The target is the Hiran domain protein from Flavobacteriales, and the binder is an 85-residue miniprotein.

Target sequence: MKRLDFIKAFGLGSTGLVIPQTNFAQKPIKIYDNYIKGLTHYDLNKVKKQMSVGDALLLRRERENIYDSFAVAVFYDTKKLGYLPAYENVVISNLLEQGVKLNGFVSKLNLQDVYQAVSIEIYANIVVESPSMIQTDLLEHRADDAIDKYRKGPFF

Starting binder sequence, the first current lead: MKLLSKEEKAKIAKDILEEEFKKVDPSARVSAEQDENGNYFLIARFSDGREIRFLVLFPRDENAVMVKYYDVSGREKHQIIELAR

The two are predicted to dock like this:
Amino acid sequence: MKRLDFIKAFGLGSTGLVIPQTNFAQKPIKIYDNYIKGLTHYDLNKVKKQMSVGDALLLRRERENIYDSFAVAVFYDTKKLGYLPAYENVVISNLLEQGVKLNGFVSKLNLQDVYQAVSIEIYANIVVESPSMIQTDLLEHRADDAIDKYRKGPFF
Amino acid sequence: MKLLSKEEKAKIAKDILEEEFKKVDPSARVSAEQDENGNYFLIARFSDGREIRFLVLFPRDENAVMVKYYDVSGREKHQIIELAR
Repeated sequence: MKRLDFIKAFGLGSTGLVIPQTNFAQKPIKIYDNYIKGLTHYDLNKVKKQMSVGDALLLRRERENIYDSFAVAVFYDTKKLGYLPAYENVVISNLLEQGVKLNGFVSKLNLQDVYQAVSIEIYANIVVESPSMIQTDLLEHRADDAIDKYRKGPFF
Repeated sequence: MKLLSKEEKAKIAKDILEEEFKKVDPSARVSAEQDENGNYFLIARFSDGREIRFLVLFPRDENAVMVKYYDVSGREKHQIIELAR
């Protein structure tokens, strides 16, 4: 059963809870979030002082990677930060191979943490043909036993 | 060609968002603000005193920003704002 939950999101009537659609033809869908792996091995120290949450991150397929056929490198501007985790990069890797436009952003910064200093969120912009588009937020957490069967290895 | 800065993008997005909100609340105002960590926000203020805070995300495409906000249930919401002139 559908409710007008988005109307209540901001404590306003129906008008203040939904950004009007006149300028927004596409819906961004968050398809991934996690820490960037390998941060100690690349160029984080060269760019960490200029990074802010919401800054763009560039995703590049690394087809030449002999340790992971699905490797996806992450860059801030021209500087390599690391990789998407190998145990869950297959979907993103395949989308990039097909030329799907993905937008990566810095989602969390904890620069005193050596291994989890930078988090990424990845969005795909989806054009919905259905006139009754329903926004469904995922509030679930993965089960503890969700196992990534496509990638095995420690780090890149 | 000169690229728009994050500040310039946020200011344009602020104006677009304010225009849209004014269609339903003529007294609505939106400000673009930057916190101490350099993060950009748009803050919509309405006639009933309520505020909506939007975190600004900057895709590499210079013609748009994305905003992140939370509904009353704490659910994360996202919207694209095209920076058309």

Both the structures and the better-or-worse verdicts below are computed predictions; nothing here is measured.

## Trial 1: I52D, K68Q, V72I

Problem: The binder takes three replacements at once: I52D in strand 3, K68Q in strand 4 and V72I in the loop after it. How does the result compare with the current lead?

Solution: It is predicted to bind worse, so the lead stands. I52 and V72 both rest against the target's F10, and neither D52 nor I72 keeps that contact. K68 forms a salt bridge with the target's E121, which the uncharged Q68 cannot. Losing that charge pair probably hurts, though the trial cannot separate the three.

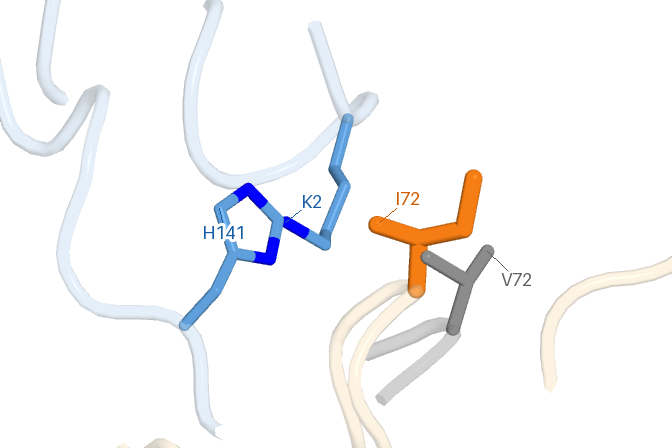
Close-up of V72I with the target's K2 and H141; the old side chain is gray, the new one orange and the target's residues blue. Dashes in these pictures mark polar contacts in a single prediction; the text goes by what most predictions agree on, which may be fewer bonds.

## Trial 2: E20F, F21H, F54V

Problem: Helix 1 receives E20F and F21H, while strand 3 receives F54V. What happens to predicted binding?

Solution: This variant is predicted to bind far worse and is dropped. In the lead, E20 and F21 only graze the target's P20 and V18, and F54 has no lasting contact. The variant cannot be placed on the target with confidence, so its contacts can't be read and the cause stays open.

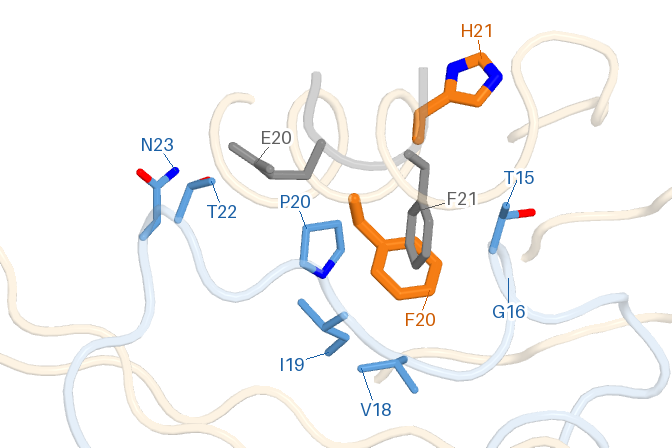
Close-up of E20F and F21H, laid onto the earlier design's pose, with target residues T15, G16, V18, I19, P20, T22 and N23.

## Trial 3: L17V, I80Y

Problem: L17V trims a side chain in helix 1, and I80Y puts an aromatic ring in strand 5. Does the pair help or harm?

Solution: The pair is predicted to bind better, and both replacements carry forward. Y80 stays against the target's P28, as I80 did, while V17 moves from the target's I19 to its F6. Elsewhere, R60 gains A56 and R75 loses L139. The larger ring may cover P28 more fully, but the two replacements share the credit.

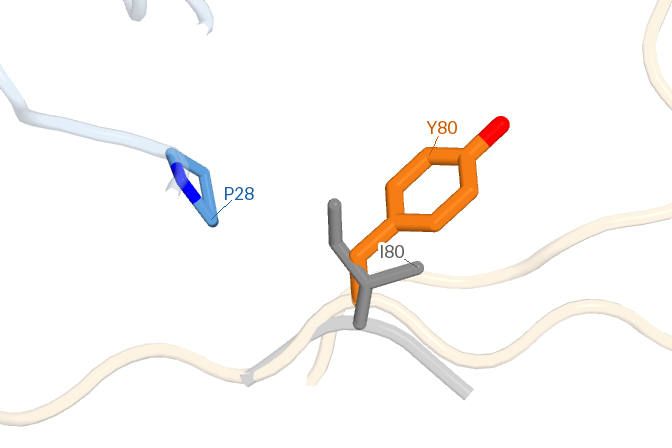
Close-up of I80Y beside the target's P28.

## Trial 4: F46W, F58L

Problem: F46W enlarges an aromatic residue in strand 2, and F58L removes one from the loop after strand 3. Which way does the prediction go?

Solution: Worse binding is predicted, and the lead is kept. Position 58 holds its backbone-to-backbone hydrogen bond with the target's G54, and position 46 has no lasting contact before or after. E62 even gains a hydrogen bond to N103. However, V17 loses F6 and V24 loses L12, so weaker helix packing may be part of the reason.

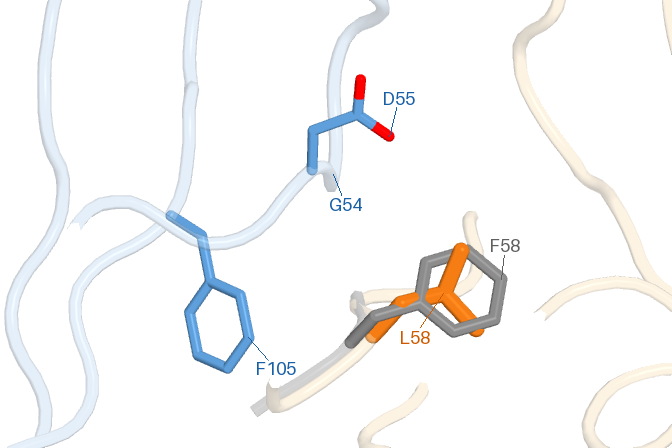
Close-up of F58L with the target's G54, D55 and F105.

## Trial 5: R75L, I81D

Problem: In strand 5, R75L removes a charge and I81D adds one. Can the interface accommodate the exchange?

Solution: Seemingly not: the variant is predicted to bind far worse and is set aside. I81 rests against the target's M1, and D81 loses that contact, perhaps because a charged group suits a greasy methionine poorly. R75 only grazes E140 and R142, and L75 touches nothing lastingly. The helix also shifts: K9, I12 and I16 gain F6, while V17 loses it.

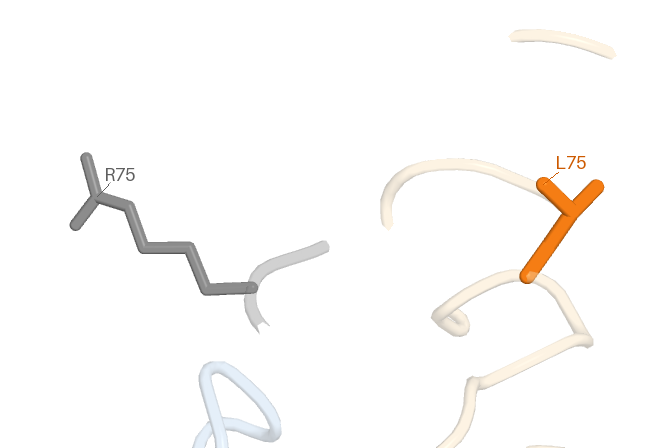
Close-up of R75L, with no target residue close enough to be drawn.

## Trial 6: P59W, D71W

Problem: Two tryptophans arrive, P59W in the loop after strand 3 and D71W at the end of strand 4. What do two such large side chains do?

Solution: The binder is predicted to bind worse, and neither replacement is kept. Both tryptophans do find contacts: W59 keeps the target's F105 and adds P28 and N103, while W71 trades A9 for F10, G11 and G13. Yet V24 loses L12, F54 loses F6 and M66 loses F105. The added bulk may push neighbors out of place.

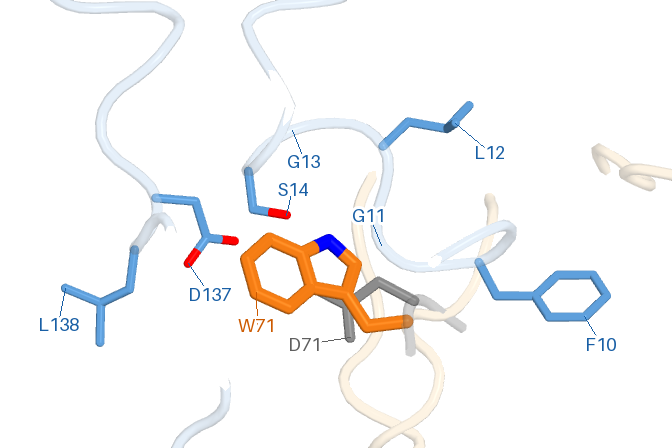
Close-up of D71W with target residues F10, G11, L12, G13, S14, D137 and L138.

## Trial 7: R50A, E76Q

Problem: R50A in strand 3 and E76Q in strand 5 each remove a charge. Does the interface need either?

Solution: The double replacement is predicted to bind worse, so the lead remains. E76 pairs with the target's K30 despite sitting near the like-charged E121. Q76 has no charge to pair with K30, a likely cost. R50 makes only marginal contact before and after, but V17, F54 and L57 also lose contacts, so the blame cannot be assigned cleanly.

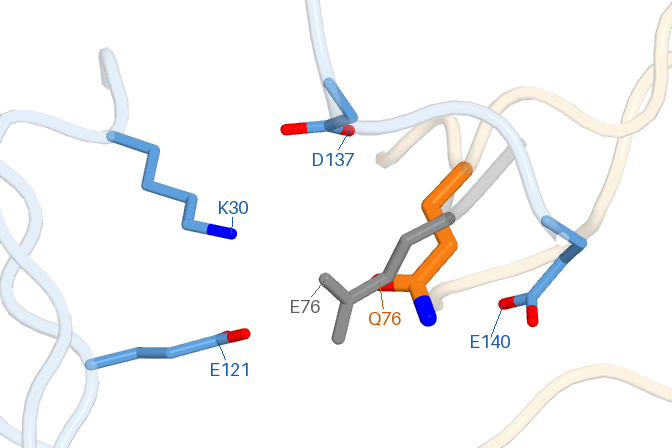
Close-up of E76Q with the target's K30, E121, D137 and E140.

## Trial 8: L57F, Y69N, Q79M

Problem: Three strands change together: L57F in strand 3, Y69N in strand 4 and Q79M in strand 5. Where does that leave the binder?

Solution: Behind the lead, since it is predicted to bind worse. F57 keeps the target's G54 and F105 but loses Y123. Y69 gives up F6 and A9 on becoming asparagine, and M79 loses the F6 contact that Q79 had. Small, polar N69 is probably a poor substitute for an aromatic ring here, though all three changes cost contacts.

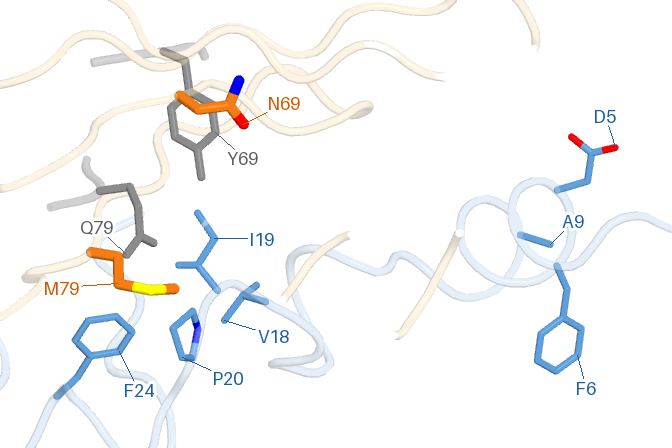
Close-up of Q79M and Y69N with target residues D5, F6, A9, V18, I19, P20 and F24.

## Trial 9: H78A

Problem: One replacement, H78A in strand 5, cuts a ring down to a methyl group. Is that a loss?

Solution: No, the smaller residue is predicted to bind better, and H78A joins the lead. H78 has a hydrogen bond to the target's Y123 and rests against it. A78 gives up the hydrogen bond, stays against Y123 and gains P28. The small, nonpolar side chain may simply fit this spot more closely. With nothing else changed, the credit is its own.

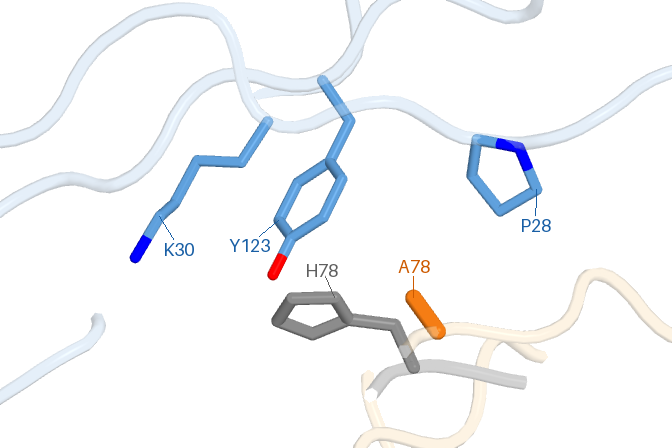
Close-up of H78A with the target's P28, K30 and Y123.

## Trial 10: F54G

Problem: F54G strips the side chain from a strand 3 residue. Does the binder miss it?

Solution: Apparently so, as the variant is predicted to bind worse and is not kept. Contacts do not explain this: position 54 has no lasting one before or after, and F21, V24 and I52 even gain contacts with L138 or L139. Glycine is flexible and suits strands poorly, so the harm may lie within the binder itself.

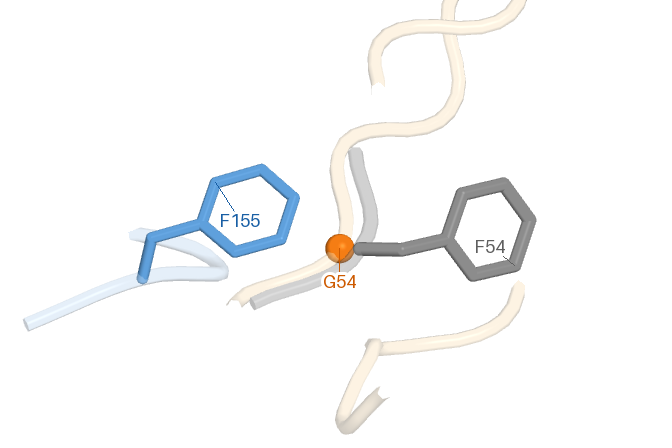
Close-up of F54G with the target's F155.

## Trial 11: I16M, N37W, K77R

Problem: I16M falls in helix 1, N37W in a loop and K77R in strand 5. What is their combined effect?

Solution: Together they are predicted to bind worse, and the lead is unchanged. M16 gains the target's M1, and W37 keeps the hydrogen bond that position 37 makes through its backbone to S52. But R77 now lies near K27, another positive charge, and that repulsion may outweigh the gains, which include new helix contacts.

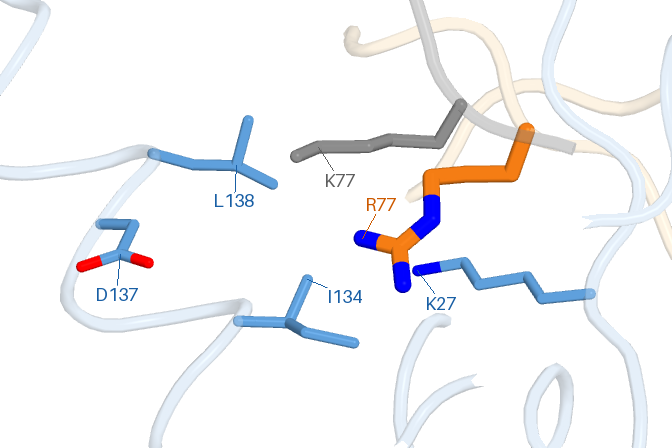
Close-up of K77R with the target's K27, I134, D137 and L138.

## Trial 12: N39S, M66T, Y70K

Problem: N39S in strand 2 joins M66T and Y70K in strand 4, all toward small or polar side chains. Better or worse?

Solution: Better binding is predicted, and all three carry forward. S39 keeps a side-chain hydrogen bond to the backbone of the target's V53. T66 stays against P28 but leaves F105 and Y123. K70 gains most visibly, with a side-chain hydrogen bond to the backbone of G153 and contact with F155. That may drive the improvement, though no variant isolates it.

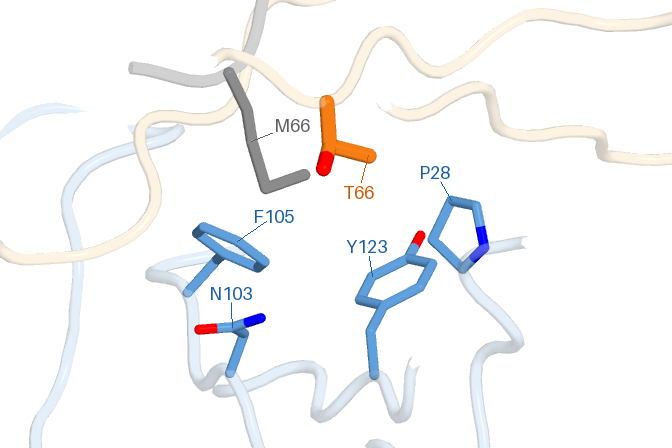
Close-up of M66T with the target's P28, N103, F105 and Y123.

## Trial 13: P59F, K68I

Problem: P59F places a ring in the loop after strand 3, and K68I makes a strand 4 lysine greasy. Does the interface accept them?

Solution: The pair is predicted to bind far worse and is rejected. In the lead, P59 rests against the target's F105, while K68 pairs with E121 and touches F155. The variant has no trustworthy placement, so its new contacts are unknown. Uncharged I68 cannot pair with E121, which may contribute.

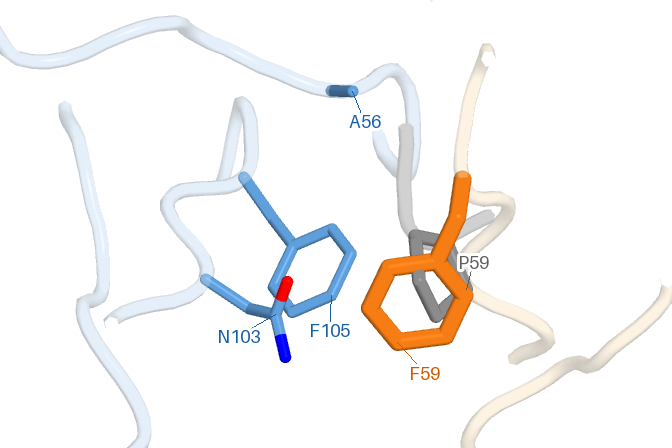
Close-up of P59F, laid onto the earlier design's pose, with the target's A56, N103 and F105.

## Trial 14: I16L, R50S, K68A

Problem: The next set is I16L in helix 1, R50S in strand 3 and K68A in strand 4. How does it fare?

Solution: It falls short of the lead, with worse binding predicted. A68 loses both the salt bridge to the target's E121 and the contact with F155, a probable cost. L16 gains N23, and position 50 touches nothing lastingly either way. E20 moves from I19 to F24, whose backbone also gains a hydrogen bond from the Q79 side chain.

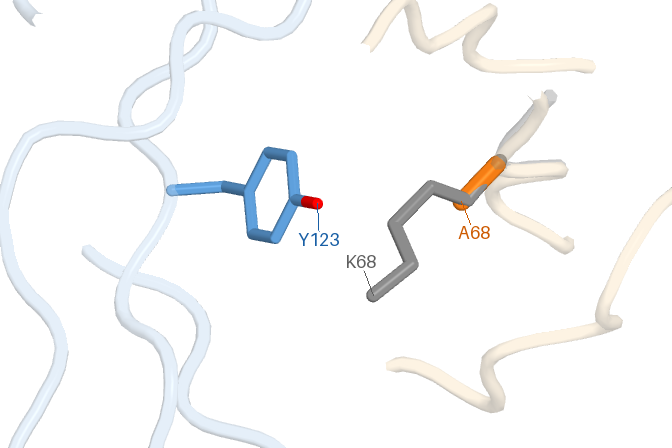
Close-up of K68A with the target's Y123.

## Trial 15: V56N, Y69F

Problem: V56N makes a strand 3 residue polar, while Y69F removes only a hydroxyl in strand 4. Do such modest changes matter?

Solution: They do in the prediction: the variant is expected to bind worse, and the lead stays. Position 56 merely brushes the target's G54 before and after. Y69 has a slight contact with F155 that F69 lacks, and E20 loses I19. These small differences do not clearly explain the result.

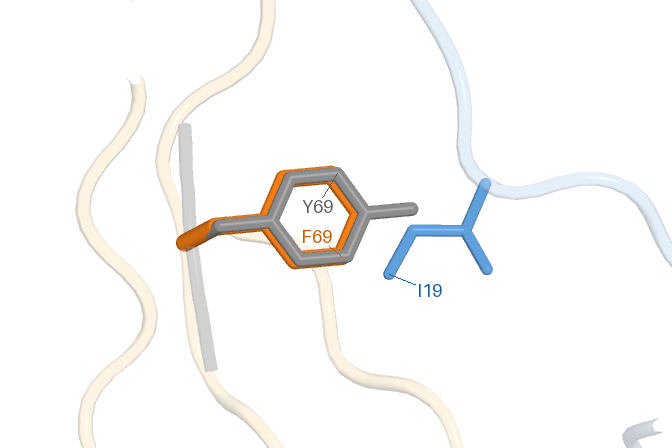
Close-up of Y69F with the target's I19.

## Trial 16: E82D

Problem: E82D shortens an acidic side chain in strand 5 and keeps its charge. Does predicted binding move?

Solution: Hardly: the variant is predicted to bind about as well as the lead, which is retained without it. Neither E82 nor D82 has a lasting target contact, so a like-for-like charge there plausibly changes little. V17, E20 and F21 do settle on different target residues, with no clear net effect.

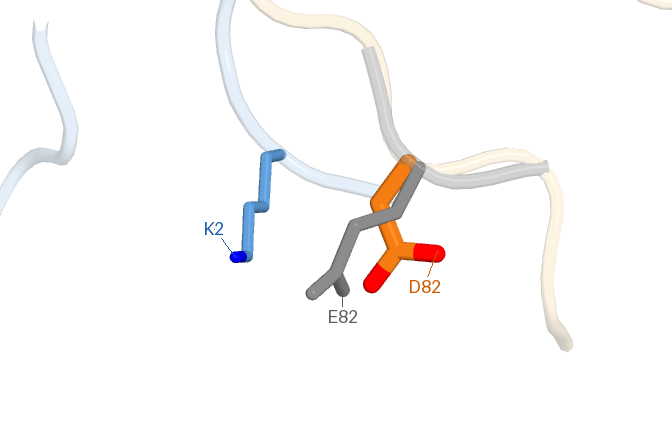
Close-up of E82D with the target's K2.

## What this target wants from a binder

The last lead is the overall best, predicted to bind far better than the starting design. It carries L17V, N39S, M66T, Y70K, H78A and I80Y.

Final binder sequence: MKLLSKEEKAKIAKDIVEEEFKKVDPSARVSAEQDENGSYFLIARFSDGREIRFLVLFPRDENAVTVKYKDVSGREKAQYIELAR

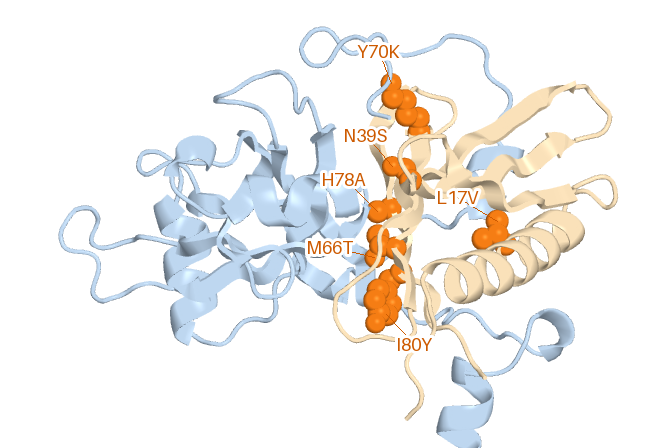
The whole final complex, target pale blue and binder pale orange, with the side chains that differ from the start as orange spheres.

The predictions favor matched charges at two positions. K68 faces the target's E121, and replacements with Q, I and A all fall behind, though always in company. E76 faces K30, and its one neutral replacement also loses, again alongside another change.

Around the target's P28, F105 and Y123, they favor nonpolar contact of the right size. A78 is small, on the evidence of a single replacement; Y80 is large and aromatic; L57 and P59 rest against F105. Bulkier residues at 57 and 59 appear only in losing combinations.

Polar side chains that reach the target's backbone also suit it: S39 at V53 and K70 at G153, the latter beside F155. N37 and F58 hydrogen-bond through their own backbones, so the side chain there matters less to that bond.

Best avoided, with varying certainty, are glycine at 54, a negative charge at 81 near M1, and arginine at 77 near K27. Only the glycine was tried alone.